# Side-chain edits to a nanobody against an Acinetobacter HicA toxin

Target, a type II toxin-antitoxin system HicA family toxin from Acinetobacter: MSQSDKLEQKLRAKPKPVSFPWDDLVTLMKQYGFTVLTRKAKGSHFTFYHPETGLKVKLSRSHPDDVLKGYQIANAIEAIDQVKRDKESS

Starting nanobody: QVQLQESGGGLVQAGGSLRLSCAASGRTFRVYSMGWFRQAPGKEREFVAAIQLSSGRTYDADSVKGRFAISRDNAKNTVYLQMNSLKPEDTAVYYCAADRTLFSSEFKFEGDYWGQGTQVTVSS

Here is the predicted structure of the unmutated complex.
Amino acid sequence: MSQSDKLEQKLRAKPKPVSFPWDDLVTLMKQYGFTVLTRKAKGSHFTFYHPETGLKVKLSRSHPDDVLKGYQIANAIEAIDQVKRDKESS
Amino acid sequence: QVQLQESGGGLVQAGGSLRLSCAASGRTFRVYSMGWFRQAPGKEREFVAAIQLSSGRTYDADSVKGRFAISRDNAKNTVYLQMNSLKPEDTAVYYCAADRTLFSSEFKFEGDYWGQGTQVTVSS
Repeated sequence: MSQSDKLEQKLRAKPKPVSFPWDDLVTLMKQYGFTVLTRKAKGSHFTFYHPETGLKVKLSRSHPDDVLKGYQIANAIEAIDQVKRDKESS
Repeated sequence: QVQLQESGGGLVQAGGSLRLSCAASGRTFRVYSMGWFRQAPGKEREFVAAIQLSSGRTYDADSVKGRFAISRDNAKNTVYLQMNSLKPEDTAVYYCAADRTLFSSEFKFEGDYWGQGTQVTVSS
């Protein structure tokens, strides 16, 4: 089982993880082909862009905890699922 | 490019209903959310409602909550805005918009692609 597979299992855990680190999210999203769009660095606001599909996901990095909130975990999961669906449809 | 075509606008009496439609087409259609904005004469364009196309999750502006409902038909690449209990204040040009962003309650819907608009006029 790869490290990215372990990260995804953690992200999808039930109950939802209470402290999923931001940097782990970035690692996992990059494994799925997302890049971070930093054209306008507005502190905590980040856009994850998937060039192959054009999908964008906007998330805020929380301070000082740097961990995801539950709704952000849900949004990240939906983004990964959408990329998987787009890949299966091609 | 994504092309958006609105329809269903018109003149209606206060208390009445209308259903707006927005059909999306284009060479490559890679939008993940769609929604509606409106602009009354002399006012700024304002958000009305949006829907995530994959999940069906919706967000409504407070000014229309309980009266308007957004929905989608993914097979037809179409979203609808059901407008009930219409008031003269709802008179505006209604614009369809589509976005490549998987929107959330954290960030407002902004729209990457826009339709030409359809006029809704509510008479007293």

The site combined the target's strand residues around Leu55 to Ser60 with a helical face running from Tyr71 to Asp86. The nanobody's CDR3 lay along the strand, while CDR1 and CDR2 reached the helix. Numbering is sequential along each chain, not by an antibody scheme.

All structures and binding outcomes here were predicted, and none was measured. Each design was made from, and compared with, the best so far, called the baseline.

## 1. Tyr32 to His

In CDR1, Tyr32 lay against the target's Leu55 and Gln82 and hydrogen-bonded to its Asp86. Changing it to His was predicted to weaken binding. The complex could no longer be placed reliably, so the new contacts were unknown. The shorter imidazole may have failed to span the same residues.

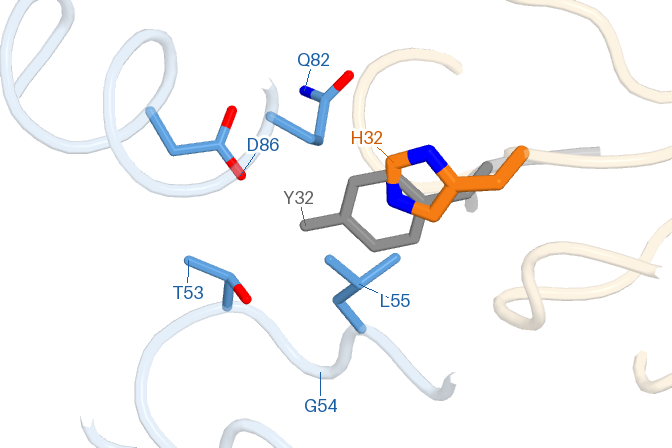
Tyr32 to His, with the old side chain in gray, the new one in orange, and target residues including Leu55, Gln82 and Asp86 in blue. Only one of the repeated predictions is pictured each time, with dashes for its possible hydrogen bonds; the text counts only contacts that most of the models share.

## 2. Glu106 to Asp

Glu106, in CDR3, hydrogen-bonded to the target's Ser60 and rested against Ser60 and Tyr71. With Asp there, the design came out level in the prediction and was not kept. Asp retained the bond to the Ser60 backbone and added bonds to the target's Tyr71 and Gln72, apparently an even trade.

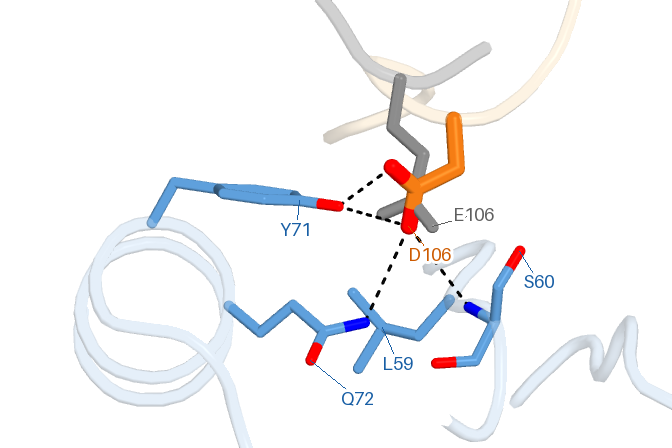
Glu106 to Asp, beside target Ser60, Tyr71 and Gln72.

## 3. Ser54 to Gly

The CDR2 residue Ser54, which hydrogen-bonded to the target's Glu78, became Gly. This design was far superior by the score and became the baseline. Gly only grazed the helix, but the binder's Gln52 gained a hydrogen bond to target Asn75, and its Ser55 settled against Glu78. Glycine's small size and backbone freedom probably let the loop seat better.

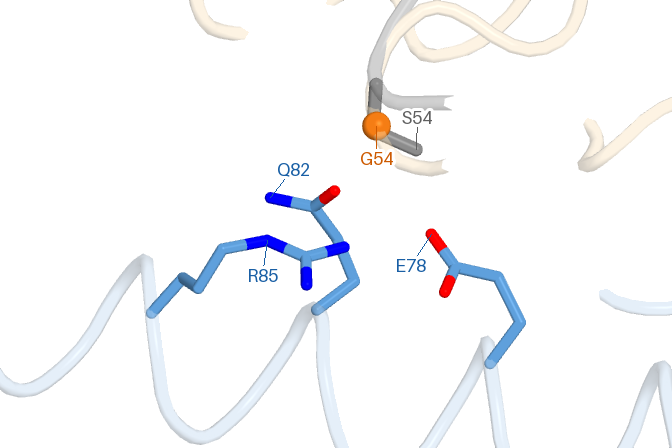
Ser54 to Gly, near target Glu78, Gln82 and Arg85.

## 4. Glu106 to Tyr

Glu106, still bonded to the target's Ser60 and touching its Tyr71, was changed to Tyr. The design fell far behind in the prediction. The ring lay against target His45 instead, and the binder lost its Gln52 bond to Asn75 and its Phe107 contact with Ser60. Since Asp was tolerated, this spot seemed to suit a compact hydrogen-bond acceptor.

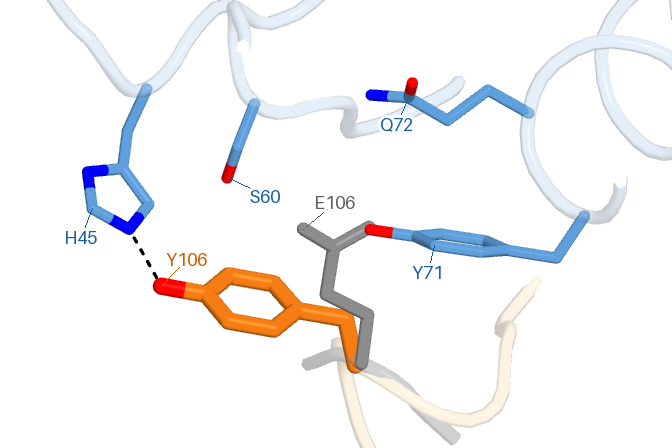
Glu106 to Tyr, with target His45, Ser60 and Tyr71.

## 5. Leu102 to Tyr

In CDR3, Leu102 touched the target's Glu78 and formed a backbone hydrogen bond with its Lys56. Substituting Tyr was predicted to weaken binding greatly. Tyr kept that bond, reached target Leu55, Ala79 and Gln82, and bonded to Gln82. Despite further gains elsewhere, the binder's Gln52 and Ser55 lost their bonds to the helix, suggesting that the larger ring displaced CDR2.

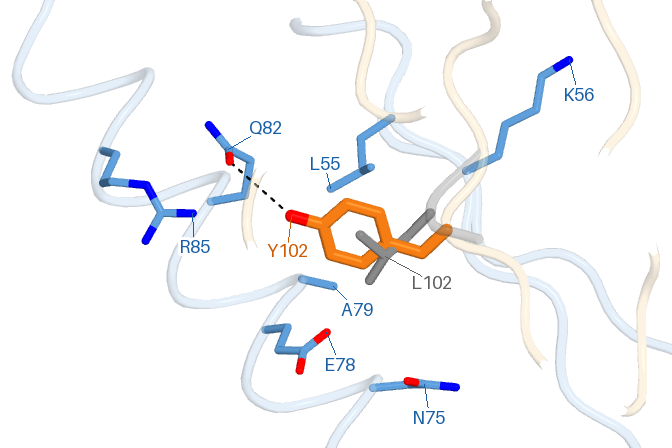
Leu102 to Tyr, among target Leu55, Lys56, Glu78, Ala79 and Gln82.

## 6. Tyr32 to Lys and Gly54 to His

The binder's Tyr32 became Lys, and its Gly54 became His. Tyr32 had bonded to the target's Asp86 and Thr53 backbone and lain against Leu55 and Gln82, while Gly54 had skimmed the helix. The pair was far inferior by the score, and no dependable binding arrangement emerged. Losing the phenol or crowding CDR2 could each have been responsible.

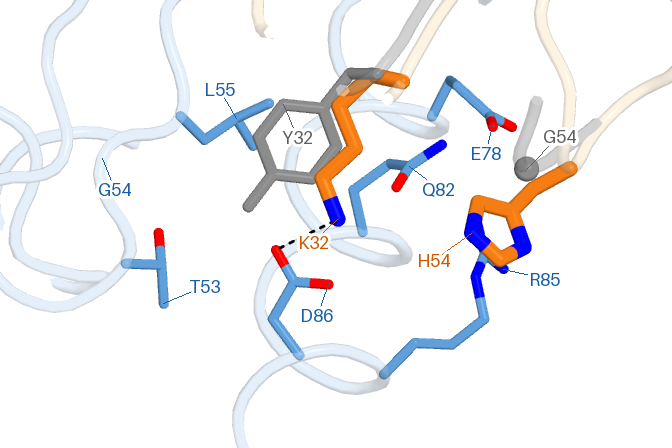
Tyr32 to Lys and Gly54 to His, near target Leu55, Glu78, Gln82 and Asp86.

## 7. Gln52 to Asn

Gln52, a CDR2 residue hydrogen-bonded to the target's Asn75, was shortened to Asn. The edit was predicted to strengthen binding and entered the baseline. Asn bonded to and rested against target Glu78. The binder's Ser55 exchanged its backbone bond to Glu78 for a side-chain one, and its Arg57 gained a salt bridge there. The shorter amide apparently let CDR2 gather around this carboxylate.

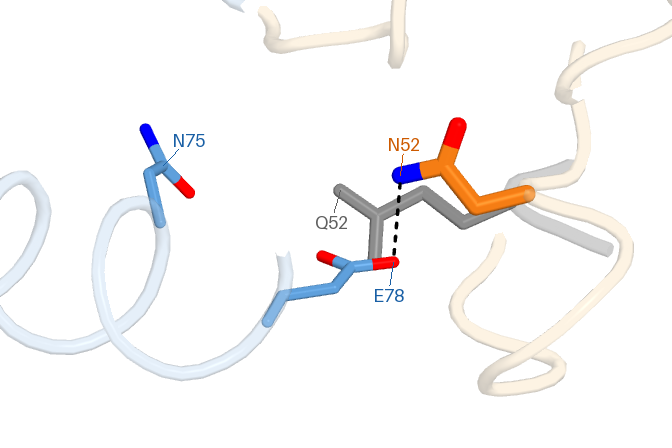
Gln52 to Asn, beside target Asn75 and Glu78.

## 8. Ser104 to Thr

Ser104, in CDR3, made only glancing contact with the target's Asn75. Replacing it with Thr left the design about equal by the score, and the baseline stood. Thr sat more closely against Asn75, so there seemed to be room for a methyl group but little to gain from it.

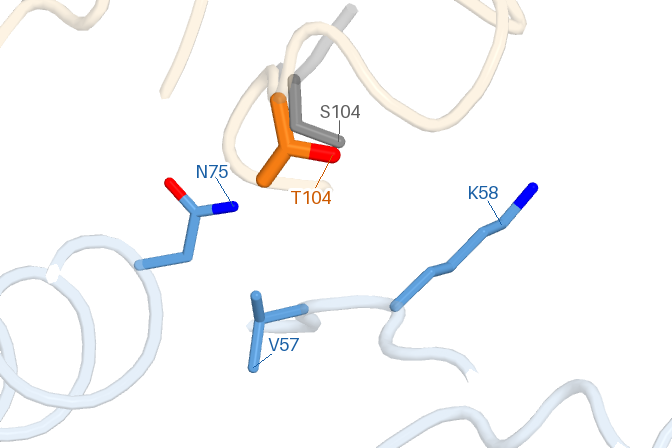
Ser104 to Thr, near target Val57, Lys58 and Asn75.

## 9. Ser55 to Gln

The binder's Ser55, which touched and hydrogen-bonded to target Glu78, became Gln. This design came out far behind in the prediction. Gln found no lasting partner, and the binder's Asn52 also lost its hold on Glu78. The longer side chain probably could not fit the close network that the serine hydroxyl had joined.

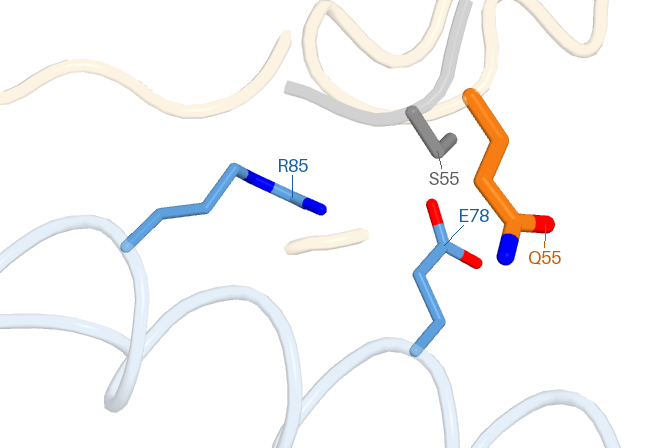
Ser55 to Gln, with target Glu78 and Arg85.

## 10. Asp99 to Ser and Arg100 to Ser

Asp99 and Arg100 of CDR3 both became Ser. Asp99 had no persistent target contact, while Arg100 shared a backbone hydrogen bond with the target's Lys56 and held a positive charge near it. The design came out ahead in the prediction, and both edits were carried forward. Ser100 kept the backbone bond, and Ser99 remained out of contact. Relief of charge repulsion was a plausible reason, although neither edit was tested alone.

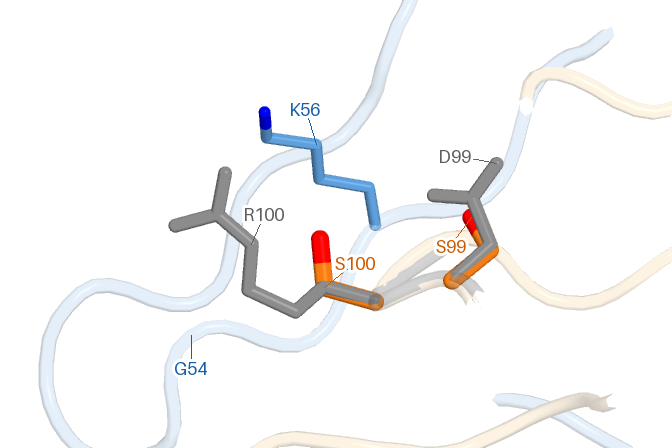
Asp99 to Ser and Arg100 to Ser, near target Gly54 and Lys56.

## 11. Phe107 to Ile

Phe107, in CDR3, covered the target's His45, Lys58, Leu59 and Ser60. The design with Ile was inferior by the score. Ile reached only Lys58, which suggested that this patch called for the breadth of a flat ring as well as hydrophobicity.

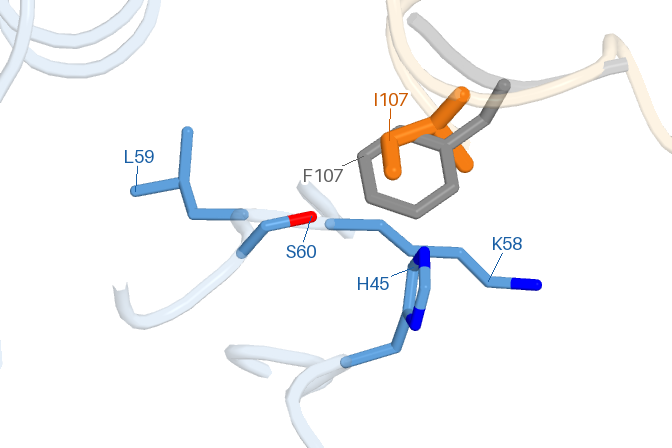
Phe107 to Ile, over target His45, Lys58, Leu59 and Ser60.

## 12. Asn52 to Arg

The binder's Asn52, bonded to and resting on target Glu78, was changed to Arg. Binding was predicted to weaken. Arg formed a salt bridge with Glu78 and a hydrogen bond to target Asn75, but the binder's Arg57 lost those same interactions. The long side chain seemed to take over its neighbor's partners rather than add new ones.

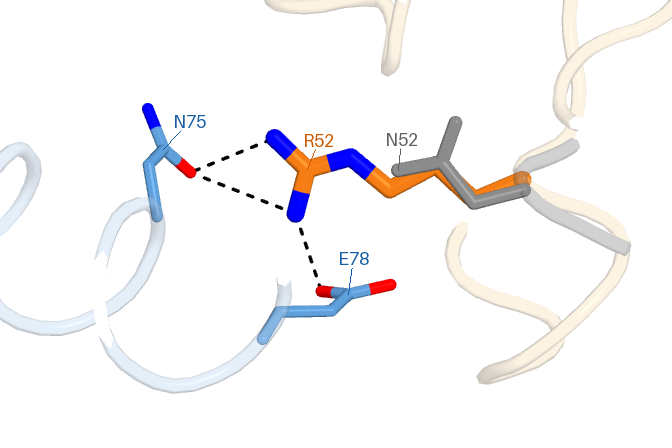
Asn52 to Arg, beside target Asn75 and Glu78.

## 13. Arg30 to Ser and Gly54 to Tyr

Arg30 of CDR1 became Ser, and Gly54 of CDR2 became Tyr. The former had brushed the target's Tyr49 and its Pro51 to Gly54 stretch, the latter its Gln82 and Arg85. Together the edits were far inferior by the score. Ser30 only grazed target Thr53, while Tyr54 lay against Gln82. Bulk at binder position 54 may have hindered the loop, but the two effects could not be separated.

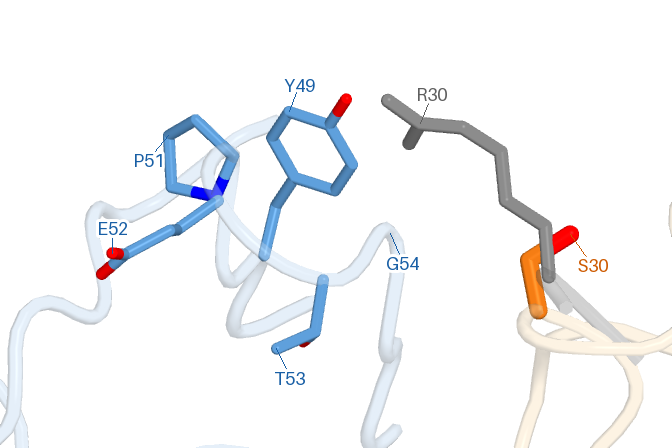
Arg30 to Ser, near target Tyr49, Pro51, Glu52, Thr53 and Gly54.

## 14. Leu102 to Glu

Leu102 now sat among the target's Leu55, Glu78 and Ala79, with its backbone bonded to Lys56. Changing it to Glu was predicted to weaken binding sharply. The backbone bond survived, but the new carboxylate lay near target Glu78, and the binder's Glu110 lost its salt bridge to Lys58. Repulsion and the loss of nonpolar contact were likely causes. Together with the Tyr result, this pointed to a medium-sized hydrophobic residue.

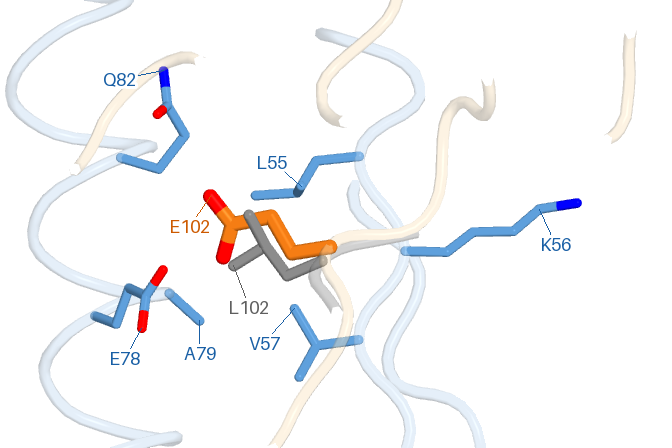
Leu102 to Glu, among target Leu55, Lys56, Glu78, Ala79 and Gln82.

## 15. Ser104 to Asp

The binder's Ser104, at the fringe of target Asn75, became Asp. The design came out behind in the prediction. Asp hydrogen-bonded to Asn75, and the binder's Glu106 gained a bond to target Tyr71, so the contacts did not explain the decline. Because neutral Thr was tolerated, the added charge may have been costly.

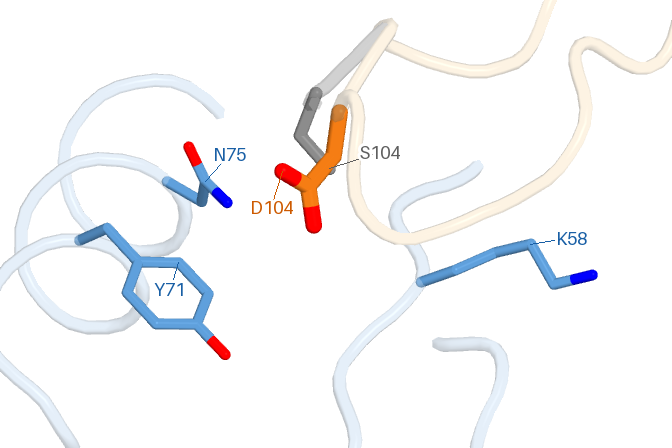
Ser104 to Asp, near target Lys58, Tyr71 and Asn75.

## 16. Ser104 to Thr and Ser105 to Arg

In CDR3, Ser104 became Thr and Ser105 became Arg. The first had lightly touched the target's Asn75, and the second had no regular partner. Predicted binding was essentially unchanged, and neither edit was kept. Thr again rested against Asn75, while Arg made no stable contact and so probably contributed little.

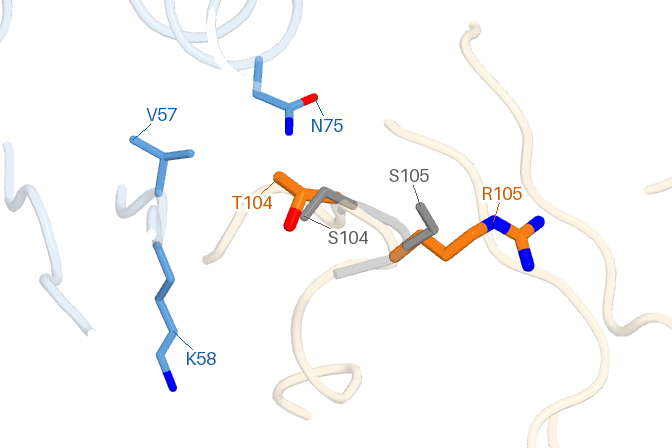
Ser104 to Thr and Ser105 to Arg, near target Val57, Lys58 and Asn75.

## The best design and what the target favors

Design 10 was the best overall, carrying Gln52 to Asn, Ser54 to Gly, Asp99 to Ser and Arg100 to Ser. It was far superior to the start by the score, and its interface was predicted with confidence.

Its sequence: QVQLQESGGGLVQAGGSLRLSCAASGRTFRVYSMGWFRQAPGKEREFVAAINLGSGRTYDADSVKGRFAISRDNAKNTVYLQMNSLKPEDTAVYYCAASSTLFSSEFKFEGDYWGQGTQVTVSS

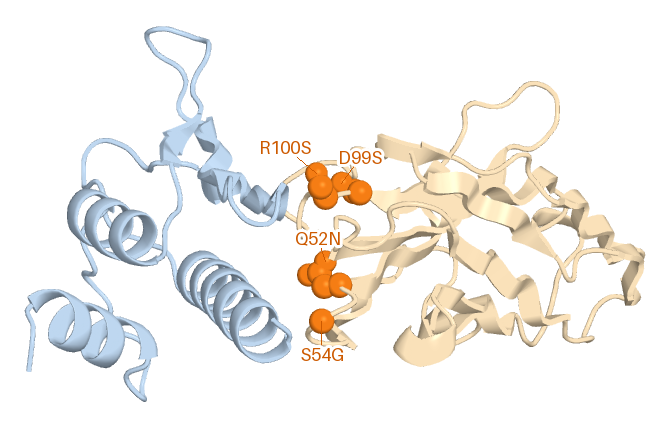
The whole final complex, with the target in pale blue, the binder in pale orange and the side chains that differ from the start as orange spheres.

On the target's helix, the predictions favored surrounding Glu78 with short hydrogen-bond donors at binder positions 52 and 55 and a salt bridge from Arg57, helped by Gly at position 54. They also favored the binder's Tyr32, which spanned target Leu55, Gln82 and Asp86, and its Leu102, which sat between strand and helix.

Along the target's strand, the favored binder made backbone bonds to Lys56 from positions 100 and 102 and a salt bridge to Lys58 from Glu110. It had an aromatic ring at 107 and either Glu or Asp at 106, beside target Ser60. Ser or Thr suited binder position 104.

The predictions argued against long side chains at binder positions 52 and 55, Tyr at 102 or 106, and acids at 102 or 104. Less certainly, they disfavored bulk at binder position 54 and positive charge beside target Lys56. A new contact was seldom worthwhile when it cost a neighboring residue its own.